Student: The target is an OsmC family protein from a Chlamydiia bacterium: MIKYPLKFKASAKATPGMTNTWTAQAEHNDPIKCAIPPEFMGPGGGYSPEDLYGLALLNCVLATFKVFAEKSNLTFTEVNGTADITIDRGEKGAPWISHIALYATLSGASDPAKGEKILHESKKACIVCNSMKTEVSFEVCVNP

The starting antibody Fv, numbered sequentially along each chain, is: VH: EVQLVESGGGLVQPGGSLRLSCAASGFDDDDDFLHWVRQAPGKGLEWVGLIFASARFIIYDPKFQDRATISADNSKNTAYLQMNSLRAEDTAVYYCARRYITGFGYWGQGTLVTVSS VL: DIQMTQSPSSLSASVGDRVTITCRASRDEFRFRNWYQQKPGKAPKVLIYYQKYLDEGVPSRFSGSGSGTDYTLTISSLQPEDFATYYCLQRYYFLRTFGQGTKVEIK

All structures and outcomes here come from computation, not experiment.

The first round is VH F52M+S54N. VH F52 rests against target H99, E135, V136 and S137, and VH S54 hydrogen-bonds to E135. Does the pair undermine what the design already does well?

Tutor: Yes, predicted binding suffers, so the start remains our reference. No reliable pose emerges to show why.

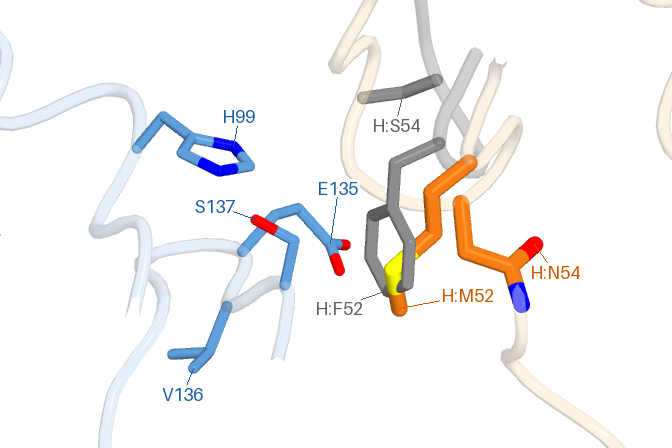
VH F52M+S54N near target H99 and E135 to S137, with old side chains gray, new ones orange and target residues blue. Here and below, any dashes link polar atoms that lie close in one sampled model; the text counts only contacts that most of the models share.

Student: VH R56 touches target W96, S98 and H99, and VH F57 touches H99 and A101. Would VH R56L+F57L bind better or worse?

Tutor: Worse than the reference, by prediction. The pose is uncertain, though the leucines may cover this strand surface less well.

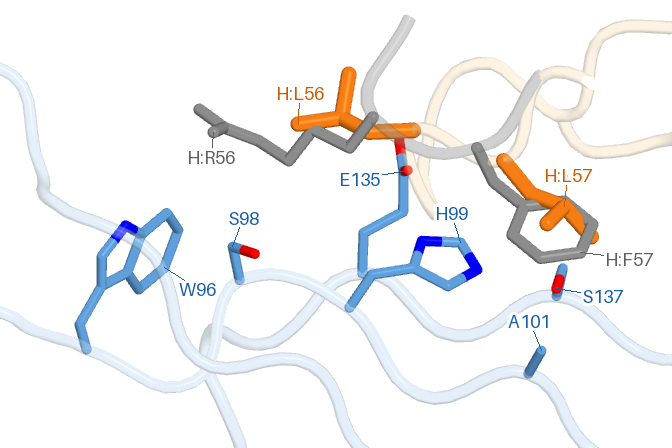
VH R56L+F57L laid onto the earlier pose, near target W96, S98, H99 and A101.

Student: VH A55 has no steady contact, VH R99 lies against target H120, and VL Y93 hydrogen-bonds to target D84 and leans on Y103. Is VH A55T+R99K with VL Y93G tolerated without loss of affinity?

Tutor: No, predicted affinity drops, with no dependable pose. Removing the tyrosine's ring and hydroxyl could be costly, but the substitutions cannot be separated.

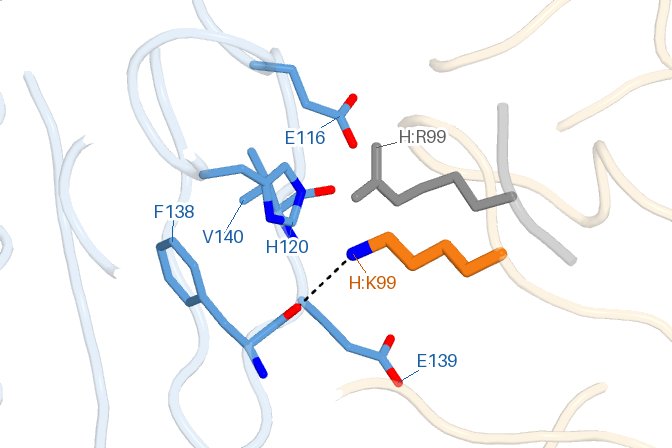
VH R99K near target E116, H120 and E139.

Student: VL Q51T+Y93G alters that same tyrosine and a glutamine with no steady contact. Does it undermine the reference?

Tutor: Yes, it is expected to bind worse. The pose is again unresolved, and suspicion grows on the shared VL Y93G.

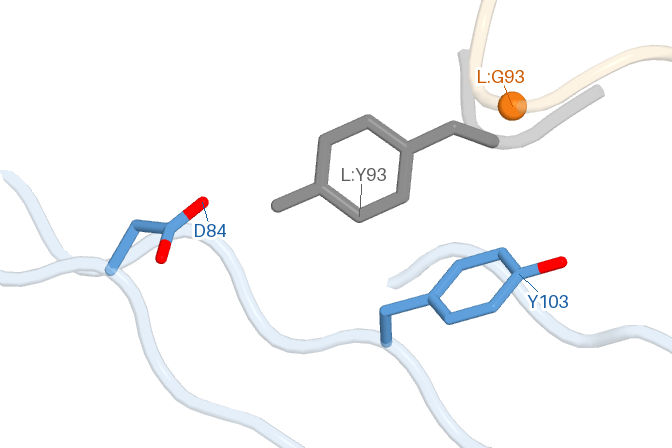
VL Y93G beside target D84 and Y103.

Student: In VL Q51T+Y92H, neither original residue steadily touches the target. Better or worse?

Tutor: Better, in the model, and this becomes the reference. Neither new residue makes steady contact, but VL R91 gains a salt bridge to target E116, suggesting an indirect effect on loop positioning.

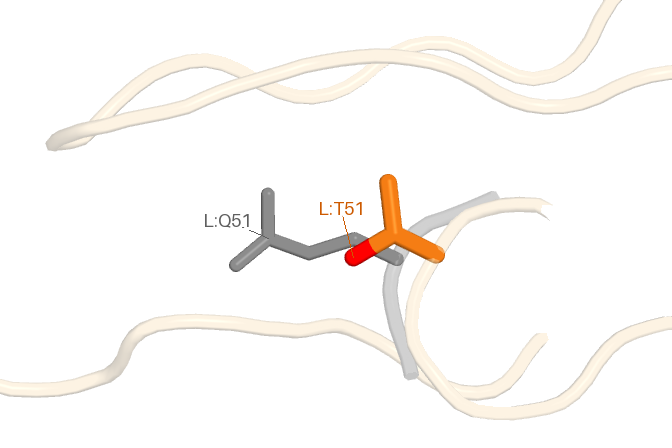
VL Q51T, with no target residue close enough to draw.

Student: VH R99 now hydrogen-bonds to target H120, while VL Y93 still holds target D84 and Y103. Is VH R99K + VL Y93G tolerated?

Tutor: No, computed affinity falls sharply, and no trustworthy pose remains. Every variant with VL Y93G has lost ground, which suggests the tyrosine matters.

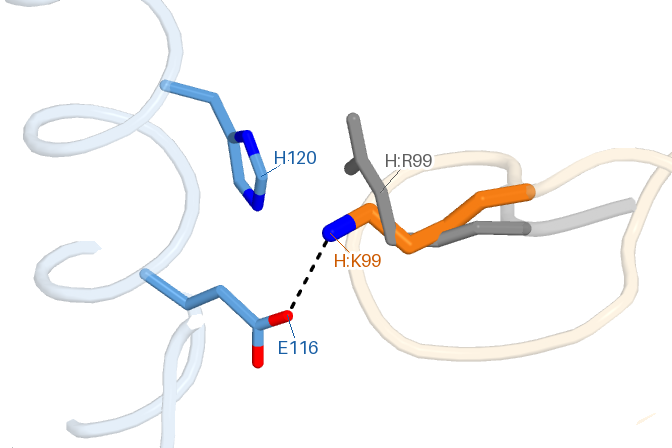
VH R99K near target E116 and H120.

Student: VH A55 grazes target E135, and VL F32 sits against target C141. Does VH A55T + VL F32Q undermine the interface?

Tutor: Yes, the predicted loss is large. Without a settled pose, the contacts cannot explain it.

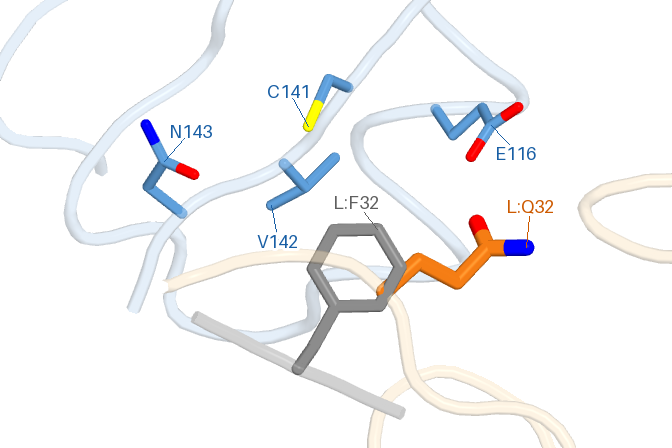
VL F32Q near target C141, V142 and N143.

Student: VH R99 holds target H120, and VH Y100 has no steady contact. VL R91 forms salt bridges with target E116 and E139 and hydrogen-bonds to the V140 backbone. Would VH R99K+Y100K with VL R91Q bind better or worse?

Tutor: Better, by prediction, so all three carry forward. VH K99 takes over the bridge to target E116, VL Q91 only brushes the target, and VH K100 makes no steady contact. VH I101 gains packing against the target helix at A113, E116 and K117, while VL F32 and Y49 lose contacts. The VH loop may now fit that helix better.

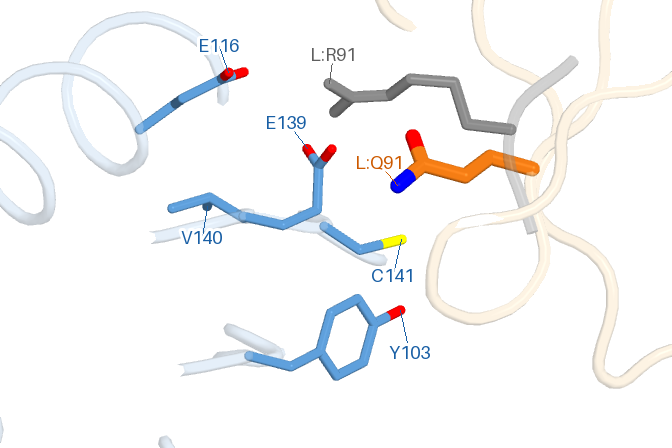
VL R91Q near target Y103, E116, E139 and V140.

Student: VH R56 still covers target W96, S98 and H99. VL Y50 touches target P112 and V142 and hydrogen-bonds to E116. Is VH R56N + VL Y50V tolerated?

Tutor: Yes, with predicted affinity about unchanged, so the reference stays. VH N56 loses contact, and VL V50 meets target V142 and P144. New packing by VH A55 and VL Y49 may offset the losses.

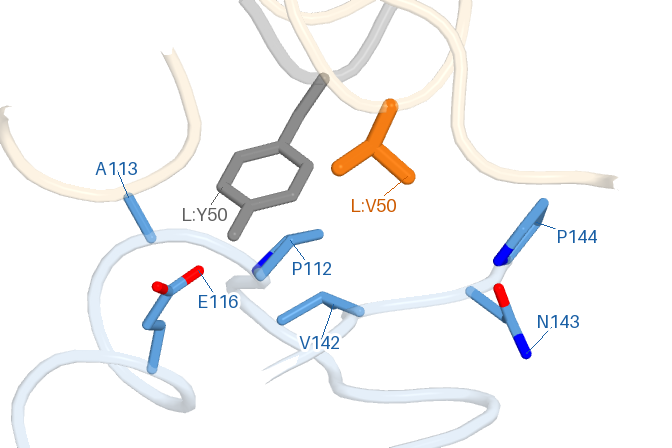
VL Y50V near target P112, E116, V142 and P144.

Student: Neither VH T102 nor VL F32 now has a steady contact. Does VH T102S + VL F32Q undermine the reference?

Tutor: No, it builds on it in the model and becomes the reference. VL Q32 lies against target C141 and V142, and VH S102 grazes target E116. VL F32Q fared badly in round seven, so its partner substitution or its surroundings probably matter.

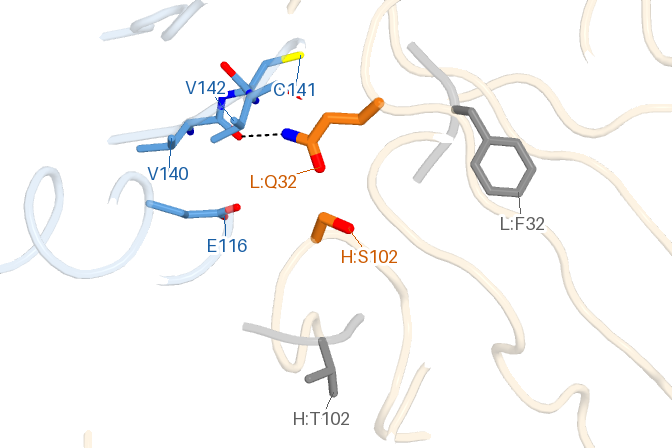
VH T102S + VL F32Q near target E116, C141 and V142.

Student: VH F52 contacts target H99, E135 and S137, and VL R96 forms a salt bridge with target E139. Would VH F52D + VL R96K bind better or worse?

Tutor: Far worse, by prediction. VH D52 hydrogen-bonds to target H99 and S137, and VL K96 keeps the bridge, but VH K99 loses its own to target E116. A disturbed charge network may be responsible.

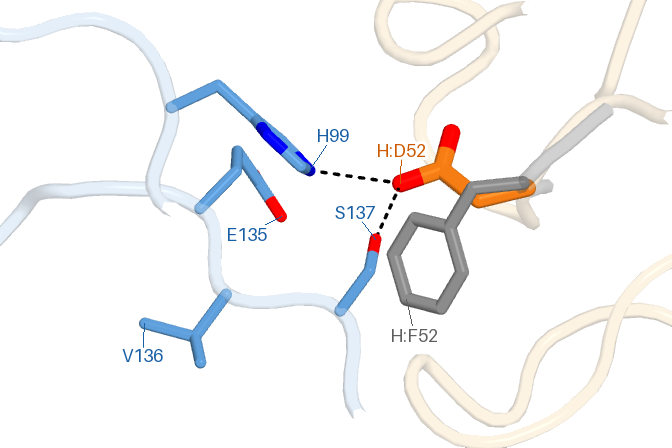
VH F52D near target H99, E135 and S137.

Student: VH F33 lies along target S137 to E139. VL Y50 touches target P112, A113, V142 and P144 and hydrogen-bonds to E116. Is VH F33S + VL Y50R tolerated?

Tutor: No, modelled affinity drops steeply. The pose is unreliable, but losing both rings plausibly removes too much packing.

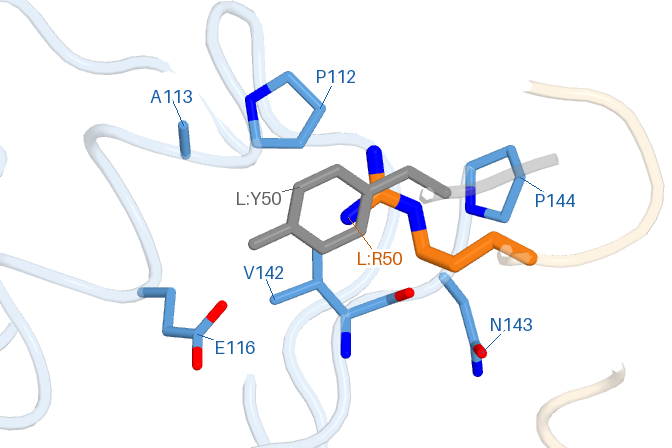
VL Y50R near target P112, A113, E116 and V142.

Student: VH F52 still contacts target H99, E135 and S137, while VH I101 now only skims target A113 and E116. Does VH F52D+I101Y undermine the reference?

Tutor: No, it brings a large predicted gain and becomes the reference. VH D52 hydrogen-bonds to target H99 and S137, VH Y101 rests on target A113, and VL Q32 gains a hydrogen bond to target N143. The aspartate makes the same bonds in round eleven, so the partner substitutions likely explain the difference.

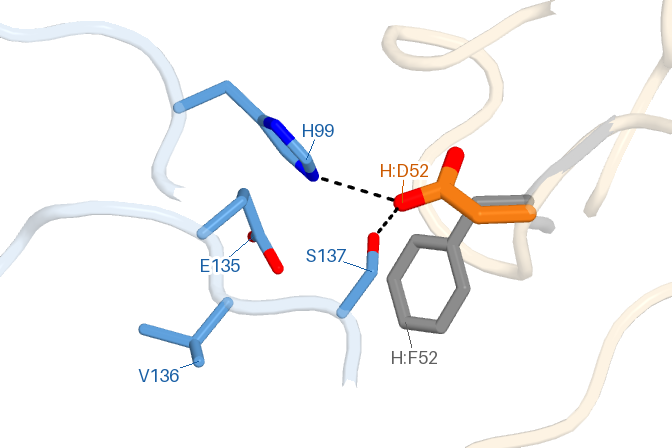
VH F52D beside target H99 and E135 to S137.

Student: VH D31 forms a salt bridge with target K123, and VH S102 brushes target E116. Would VH D31R+S102A bind better or worse?

Tutor: Worse, the model predicts. VH R31 has no steady contact, VH A102 still brushes target E116, and VH Y101 leaves target A113. A positive charge facing lysine is probably unfavorable.

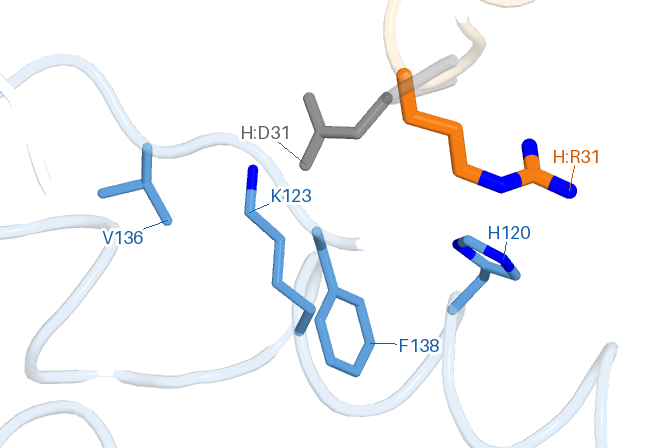
VH D31R near target H120 and K123.

Student: VL R31 makes a backbone hydrogen bond to target N143. VL Y50 covers target P112, A113 and V142 and hydrogen-bonds to E116. Is VL R31H+Y50L tolerated?

Tutor: No, much predicted affinity is lost. VL L50 keeps target P112 and V142, but both hydrogen bonds vanish, and VL F30 slips off target L106 and C141. Those combined losses may explain it.

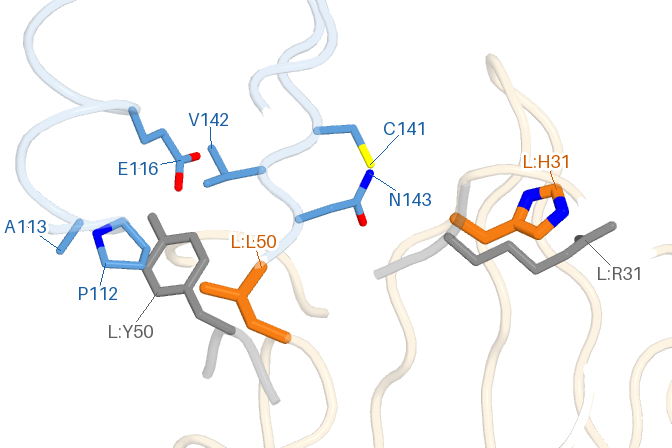
VL R31H+Y50L near target P112, E116, V142 and N143.

Student: VH S102G + VL Y50T replaces that tyrosine and the serine grazing target E116. Does it undermine the interface?

Tutor: Yes, severely, by prediction. VH G102 makes a backbone hydrogen bond to target E116, but VL T50 meets target N143 and P144 instead of the helix. VL F30 again loses packing, suggesting a wider shift.

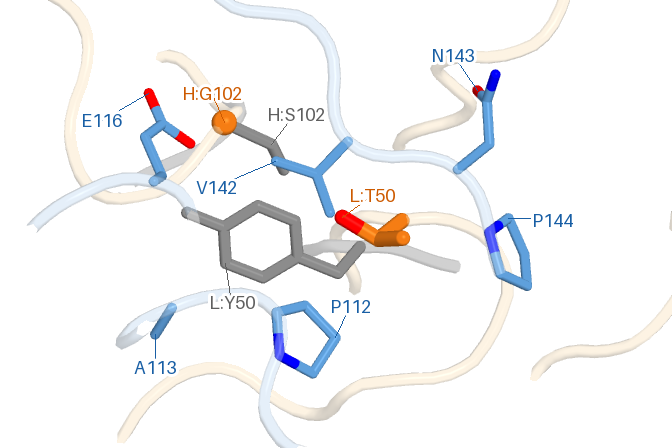
VH S102G + VL Y50T near target P112, E116, N143 and P144.

Student: VH D31 pairs with target K123, VH S54 touches target E135, and VL Q32 hydrogen-bonds to target N143 and the V142 backbone. Would VH D31W+S54N with VL Q32P bind better or worse?

Tutor: Neither; predicted binding is about the same, and the reference stays. VH W31 and VL P32 make no steady contact, and VH N54 hardly reaches target E135. New packing, by VH F57 against target S137 and VL R33 against target C141, may compensate.

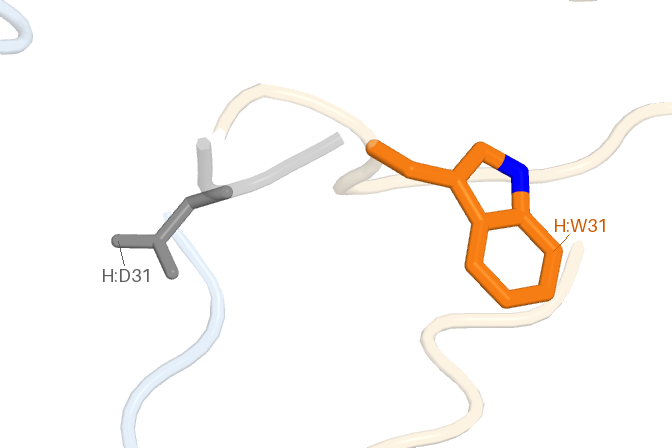
VH D31W with the old binder laid onto the new pose and no target residue close enough to draw.

Student: Which design is best overall?

Tutor: The one from round thirteen, with VH F52D+R99K+Y100K+I101Y+T102S and VL F32Q+Q51T+R91Q+Y92H. It has a confidently modelled interface and is predicted to bind far better than the start: VH: EVQLVESGGGLVQPGGSLRLSCAASGFDDDDDFLHWVRQAPGKGLEWVGLIDASARFIIYDPKFQDRATISADNSKNTAYLQMNSLRAEDTAVYYCARKKYSGFGYWGQGTLVTVSS VL: DIQMTQSPSSLSASVGDRVTITCRASRDEFRQRNWYQQKPGKAPKVLIYYTKYLDEGVPSRFSGSGSGTDYTLTISSLQPEDFATYYCLQQHYFLRTFGQGTKVEIK

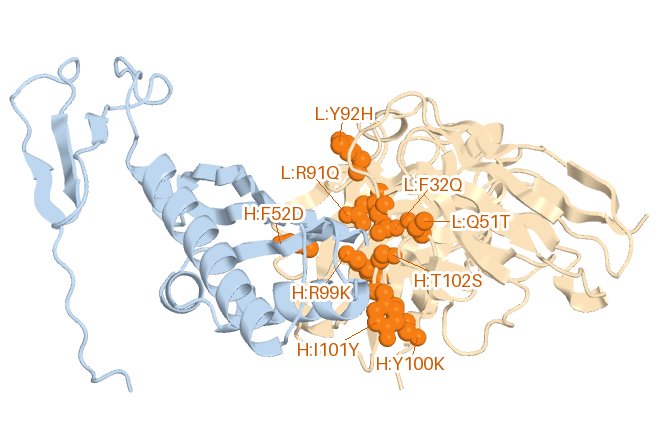
The whole final complex, target pale blue and binder pale orange, with side chains that differ from the start as orange spheres.

Student: What does this target want from a binder?

Tutor: The predictions favor aromatic side chains over its strands, at VH F33 and F57 and VL F30, Y93 and F94, and against its helix, at VL Y50 and Y53 and VH Y101. Tyrosine suits VL 50 and 93 by adding hydrogen bonds to target E116 and D84.

They also favor complementary charges: VH K99 facing target E116 and E139, VL R96 facing E139, and VH D31 facing target K123, though that last bridge appears dispensable. Polar VH D52 and VL Q32 and Q91 supply hydrogen bonds along the strands.

They disfavor variants with glycine at VL 93, arginine at VH 31, lysine at VL 96 or leucines at both VH 56 and 57. Replacing VL Y50 looks risky, as only the valine variant keeps pace. Since no substitution appears alone, these preferences are inferred from combinations.